Editing a minibinder against a DUF4783 protein

The target was a DUF4783 domain-containing protein from Cytophagales, and the sequence used may cover just one domain: MFKIKHLFYGLVLFFAASNAIAQNGAALNNIQEAIKIGSSRELAKYLSNNVEINFDNESAIYSQNQAEFVLKEFFMKYPPRDFQVSHQGSSSKGQLRYAIGKYICEDTSFVVLIRMKNIDGEYIVINLTFNKE

The binder began as this 63-residue miniprotein: MITKEEALEAARTNDPKNIEIMLKYLEQHPDLKQEYFDEVVFEIDDNSIPFFFKFYKEFKKRQ

In silico complex, binder last:
């Protein structure tokens, strides 16, 4: 009984660290998929309550709900045909993470920069930039 | 030979002439590409975003 409790606590701690690493990859994968399908609702789940969004050098800070609305309008104006992450990385301590991807539409494309911060063990998008090519 | 500090200083300015310095650094140090990208991206502010995307566009063309 006592040895089983010690093994259980050890597994929980190890599992928590592994979950943080997996959640990092899962978060970016889910963000990438949300953008690829043009779902502002799914994307908004990963946004800070004070997310900065930049559309072609026009930047503003939005609440999560305001961000969902402006992203919905962007996705309606520029329906994505594909979105692929080409570069990603993190700060040396893992506090910050980024991804750069290509957003392909019917007649145009954007380079997208996604910047995230680790807040309480979760990566939350703090900046999202769409730059027309 | 361009040093890392010269290449990082080039990224901190919004002068388009410095894009060539950044690209040349990456040509000279292909094994440091990831490290350099990470450091550059985390130094971007709103005023440097257009500069960064000009650099990134040129970088992709040379790949």

The site lay mostly on the target's β-strands, where Y98, I100, V111 and L113 offered a largely nonpolar surface among polar residues such as H87, R115, T129 and N131. The binder met it with helix 3, helix 4 and the loop between them. All structures and binding outcomes here came from a structure prediction model, and none was measured. Each variant was compared with its parent, the best design up to that point, and edits always refer to the binder.

1. F37E, in helix 3, was expected to make a much weaker binder, and the parent was kept. F37 had only grazed target Y98 and I100, yet the variant could not be placed on the target with confidence. Such light contact hardly explained the loss, although a carboxylate may have been costly to strip of water beside those nonpolar side chains.

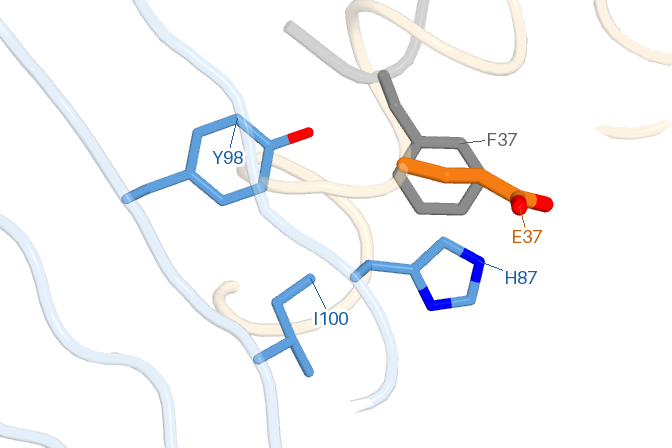
F37E laid onto the parent's pose, with the old side chain in gray, the new one in orange and target H87, Y98 and I100 in blue. In every panel, a dashed line is a polar contact in that particular model; the text counts only contacts that most of the models share.

2. With D38N, I44F and F52R, a far weaker binder was expected, and the edits were dropped. In the parent, D38 had hydrogen-bonded to target Y98, loop residue I44 had held target R115 through its backbone and by packing, and F52 in helix 4 had rested on target I100. No reliable complex emerged. Putting arginine against isoleucine was a plausible cause, but the edits could not be separated.

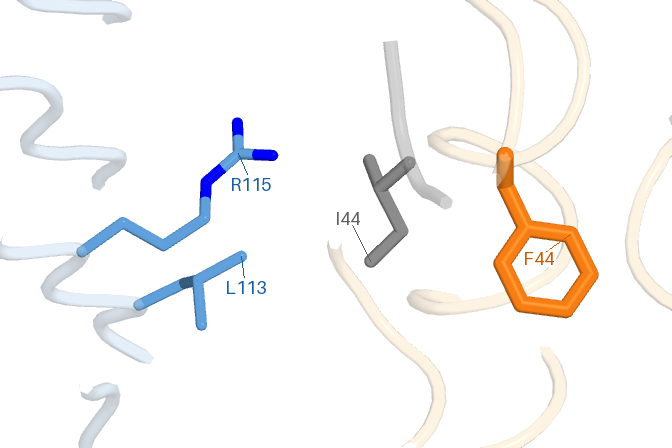
I44F overlaid on the parent's pose, beside target L113 and R115.

3. F42Y, D46S and Y56N together were expected to give a much weaker binder. The parent's F42 had lain across target S90, S91 and L96 to Y98, while its Y56 had packed against target H87, I100 and V111 and hydrogen-bonded to S86 and H87. The variant's position was left uncertain. Any relief from removing the D46 charge near target E52 was presumably outweighed by altering those rings.

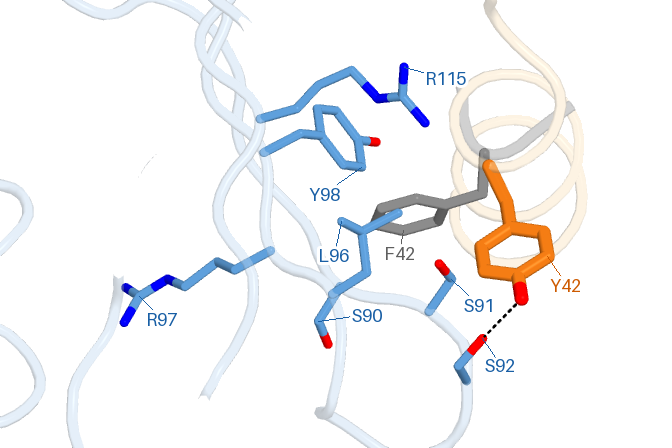
F42Y among target S90, S91, L96, R97 and Y98.

4. The helix 4 variant P50Q, F53S and K57E was expected to be a weaker binder and was set aside. F53 had covered target V111, L113, T129 and N131, whereas serine made no lasting contact. The new E57 also placed negative charge near target E133. Q50 reached target N131 and binder D46 gained a salt bridge to target R115, apparently too little to compensate.

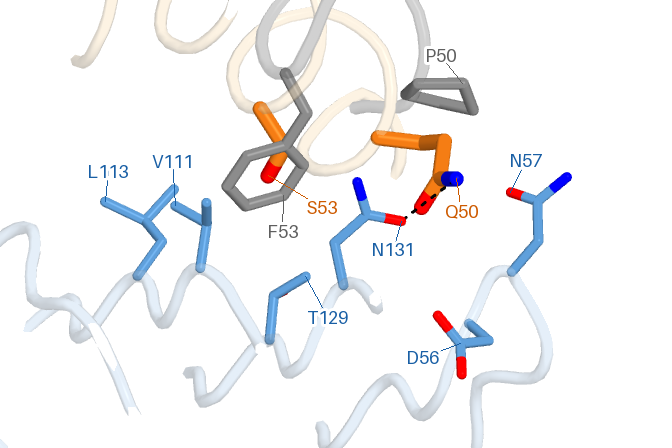
F53S and P50Q with target N57, V111, L113, T129 and N131.

5. D38W alone was expected to bind about as well as the parent, so aspartate stayed. Tryptophan gave up the hydrogen bond to target Y98, spread over H87, Q88, G89, Y98 and I100, and hydrogen-bonded to the Q88 backbone. Meanwhile binder Q34 lost its own bond to that backbone, and binder V41 came off target R115. The larger ring seemed to exchange contacts without net benefit.

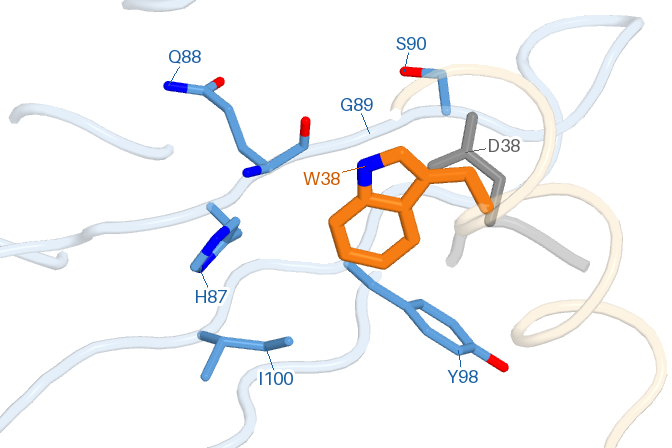
D38W with target H87, Q88, G89, Y98 and I100.

6. For V41N with D46K, the expectation was a far weaker binder, with no dependable placement. V41 had packed against target Y98 and R115, a role probably ill suited to a polar amide. Lysine at 46 might have attracted target E52, but it could also have repelled target R115. Neither edit was kept.

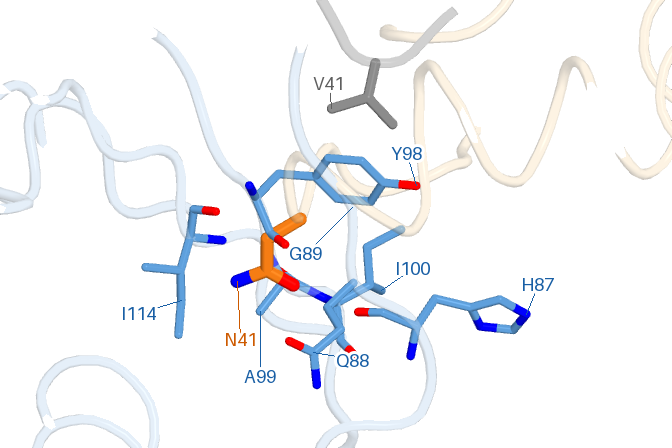
V41N superimposed on the parent's pose, near target G89, Y98 and I100.

7. Q34S, V41Y and I44E were expected to make a much weaker binder, and the parent stood. Q34 had hydrogen-bonded to the backbone of target Q88, and both V41 and I44 had leaned on target R115. With no trustworthy complex, the cause stayed open: serine may have been too short, tyrosine too bulky, or glutamate a poor substitute for nonpolar packing, even beside an arginine.

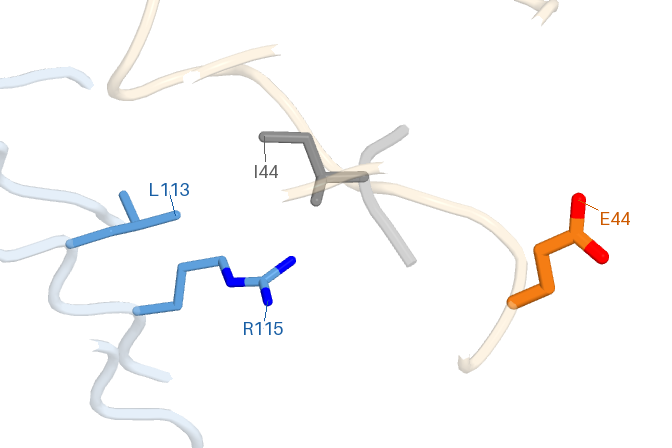
I44E laid onto the parent's pose, with target L113 and R115.

8. Combining Q34L, F37I and F53Y gave what was expected to be a weaker binder, which was not retained. L34 traded the hydrogen bond to target Q88 for packing on H87, and I37 met target Y98. Y53 lay against target I100 and V111, no longer on L113, T129 and N131. Binder D46 gained a salt bridge to target R115, but binder Y56 lost its bond to target S86, suggesting a costly rearrangement overall.

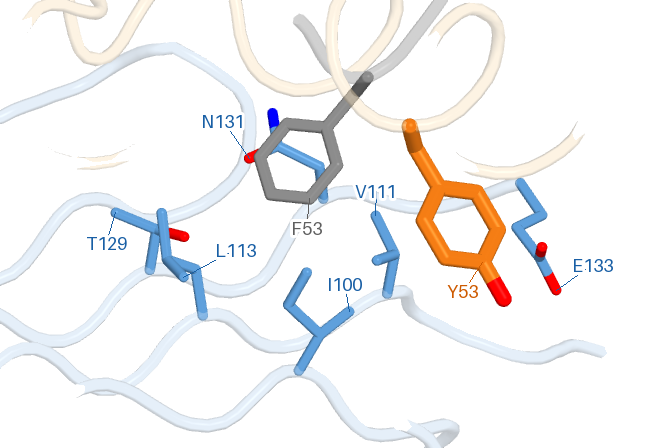
F53Y with target I100, V111, L113, T129 and N131.

9. K54A, in helix 4, was expected to be a stronger binder and became the parent. Neither lysine nor alanine made steady contact with the target, so direct contacts did not explain the gain. Elsewhere, binder F37 settled onto target Y98 and I100, and binder I49 onto target T129. Alanine favors helices and may have steadied this one.

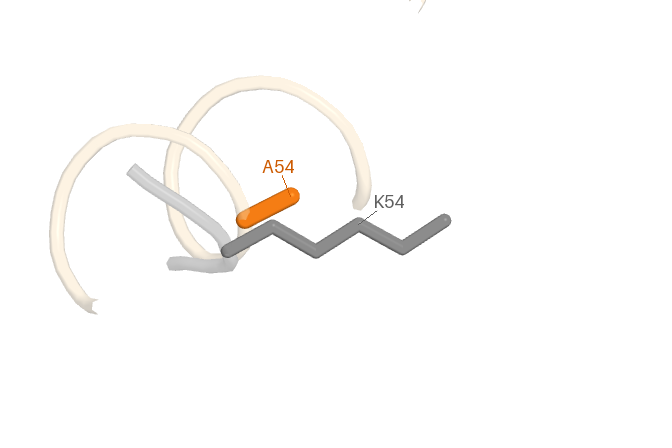
K54A, with no target residue near enough to be drawn.

10. Adding F37M and Y56R was expected to yield a far weaker binder, so both were discarded. In this parent, F37 had touched target H87, Y98 and I100, and Y56 had covered target I100 and V111. The variant found no convincing position. Flexible chains, one of them charged, probably replaced the flat rings poorly on this nonpolar patch.

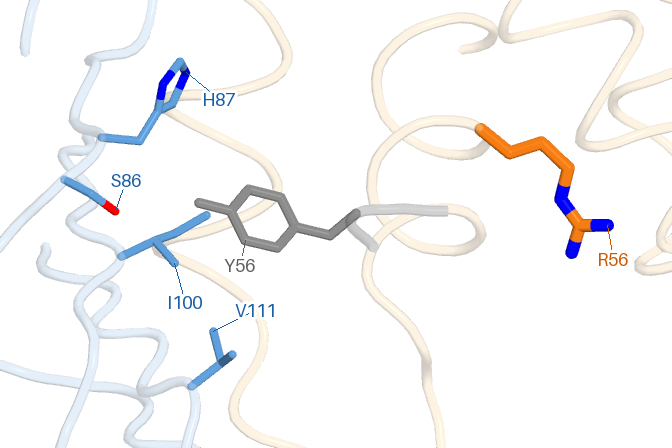
Y56R overlaid on the parent's pose, with target S86, H87, I100 and V111.

11. The variant carrying Q34H, F42M and I49N was expected to be a weaker binder than the parent. H34 lost the hydrogen bonds that glutamine had made to target Y98 and the Q88 backbone, and N49 lost the packing on target T129. M42 retained most of phenylalanine's neighbors, missing only target R97. The contact losses thus fell mainly at 34 and 49, though no edit was isolated.

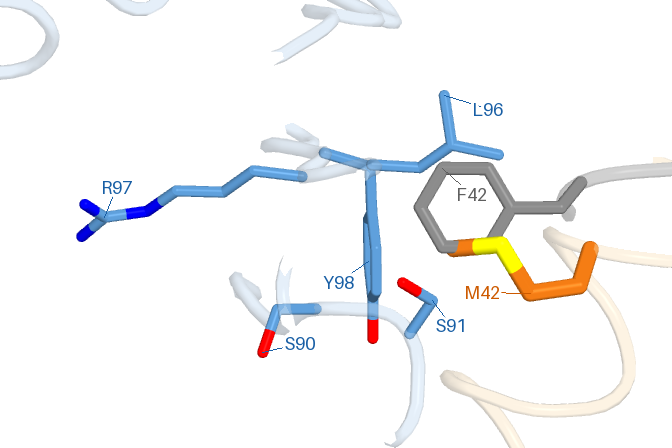
F42M against target S90, S91, L96, R97 and Y98.

12. From F37S and I44V, a much weaker binder was expected, and its placement was unreliable. Serine removed the ring that had rested on target H87, Y98 and I100, while valine shortened the side chain beside target R115. F37S was the more drastic change, and the earlier F37E result made it the likelier cause.

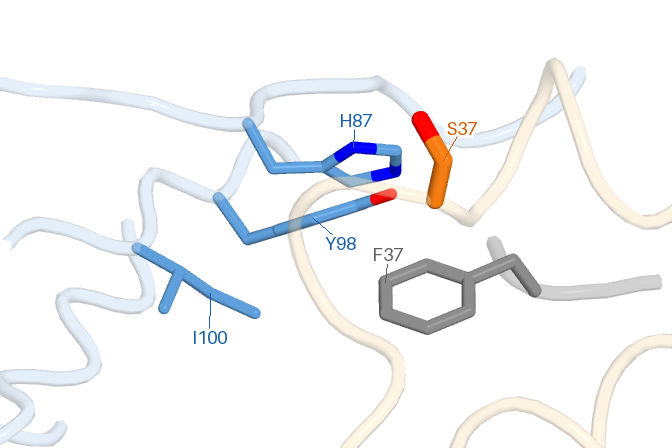
F37S superimposed on the parent's pose, beside target H87, Y98 and I100.

13. I49L with F53Y was expected to be a stronger binder, and both edits joined K54A in the parent. L49 kept the contact with target T129 and also reached target N54. Y53 still packed against target V111 and N131 and now hydrogen-bonded to T129, although binder F37 came away from target Y98 and I100. Since F53Y had also appeared in variant 8, with the opposite outcome, tyrosine could not simply be credited.

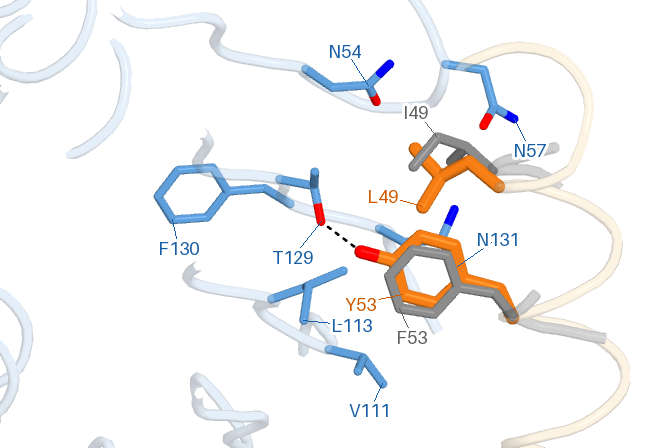
F53Y and I49L with target N54, V111, T129 and N131.

14. F42S and Y56A were expected to produce a far weaker binder and were rejected. F42 had spanned target S90, S91, L96 to Y98 and R115, whereas serine merely brushed S91. A56 touched target H87 but lost tyrosine's contacts with S86, I100 and V111. The binder shifted, and its I44 let go of target R115, suggesting that one or both rings had held it in register.

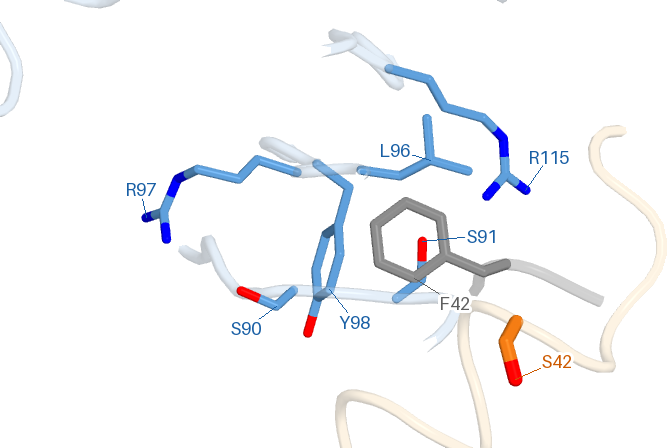
F42S with target S90, S91, L96, Y98 and R115.

15. With V41R and P50Q, the design was expected to be a much weaker binder, and no credible complex formed. V41 had packed against target Y98 and R115, while P50 had only skimmed target N57. A long cationic chain beside target R115 seemed the likelier problem, since variant 4 had remained docked while carrying P50Q.

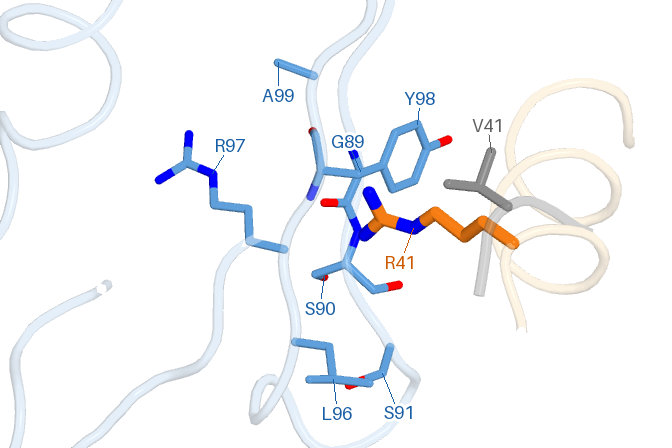
V41R laid onto the parent's pose, near target G89, S90, L96 and Y98.

16. Y25F, Y53F and K60I were expected to make a stronger binder, and all were carried forward. The restored F53 packed against target V111, T129 and N131 without the hydrogen bond. I60 gave up lysine's salt bridge to target E133 and scarcely reached target H87, while position 25, in helix 2, stayed off the interface. The contacts did not account for the gain, which may have arisen within the binder's fold.

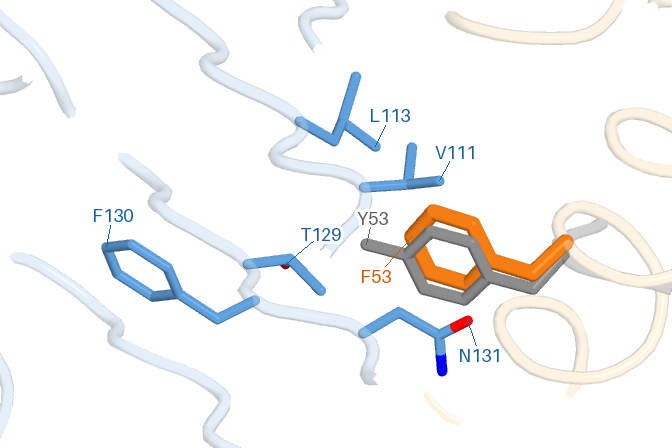
Y53F beside target V111, L113, T129 and N131.

17. For Q34A, D38E and P50Y, a far weaker binder was expected, leaving the parent in place. A34 lost the hydrogen bond to the backbone of target Q88. E38 lay against target S91 instead of bonding to Y98, and Y50 found no steady partner. Binder F42 also slipped off target S90 and S91. The lost polar contacts may have helped align helix 3, and keeping the charge at 38 did not preserve them.

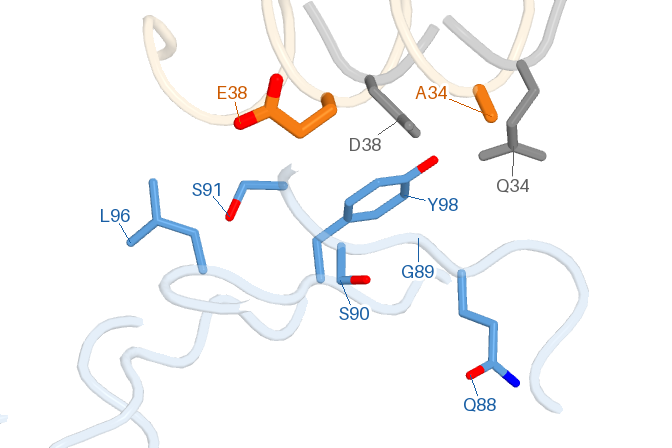
D38E and Q34A with target Q88, S90, S91 and Y98.

18. F42L on its own was expected to be neither a stronger nor a weaker binder, and phenylalanine was retained. Leucine held on to target S91, L96 and Y98 but not S90 or R97, and binder F59 lost its packing on target H87. A sizeable aliphatic side chain apparently sufficed here.

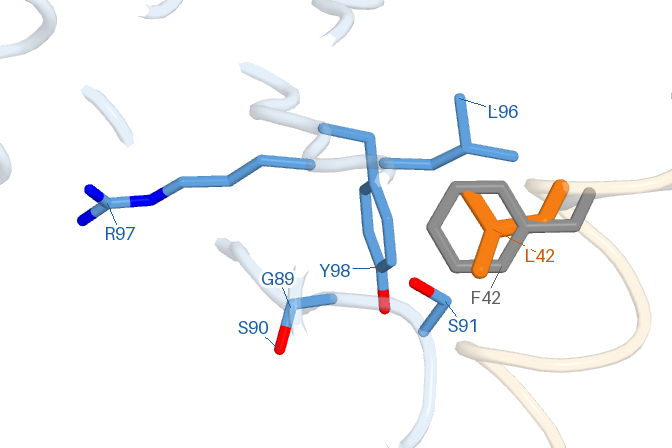
F42L among target S90, S91, L96, R97 and Y98.

19. Pairing F42L with D45T was expected to leave binding about the same, and the parent remained. L42 now touched only target S91 and L96, and binder F59 again left target H87. Loop position 45 had no lasting target contact as either residue, consistent with its charge mattering little.

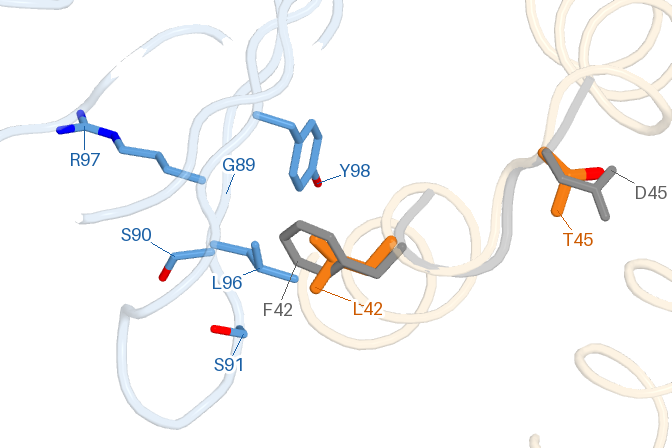
F42L and D45T with target S90, S91, L96 and Y98.

The best design was variant 16, which differed from the start by Y25F, I49L, K54A and K60I. It was expected to be a much stronger binder than the starting design, and its interface was predicted with confidence.

Its sequence was: MITKEEALEAARTNDPKNIEIMLKFLEQHPDLKQEYFDEVVFEIDDNSLPFFFAFYKEFIKRQ

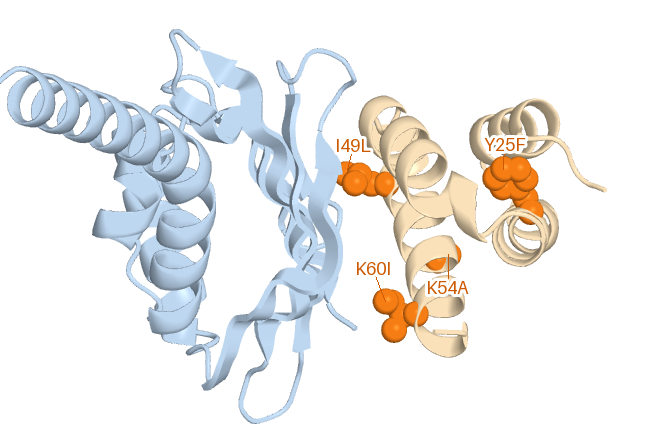
The final complex, with the target in pale blue, the binder in pale orange and the side chains that differ from the start as orange spheres.

For this target, the predictions favored nonpolar side chains laid along the strands, supported by hydrogen bonds. On helix 3, that meant F37 over target Y98 and I100, a compact V41 against Y98, and phenylalanine or leucine at 42 beside target S91 and L96. Binder Q34 and D38 bonded to the target's Q88 backbone and Y98 respectively, although tryptophan was tolerated at 38. In the loop, I44 held target R115. On helix 4, the favored set was L49 against target N54 and T129, F52 on target I100, an aromatic ring at 53 over target V111 and N131, and Y56 packing on target I100 and V111 while bonding to S86 and H87. Alanine at 54 was preferred to lysine despite lying off the interface.

The predictions disfavored glutamate at 37 and, more tentatively because the edits came in groups, polar or bulky replacements at 41, serine at 37, 42 or 53, replacement of I44, F52 or Y56, and loss of the hydrogen bonds at 34 and 38 together.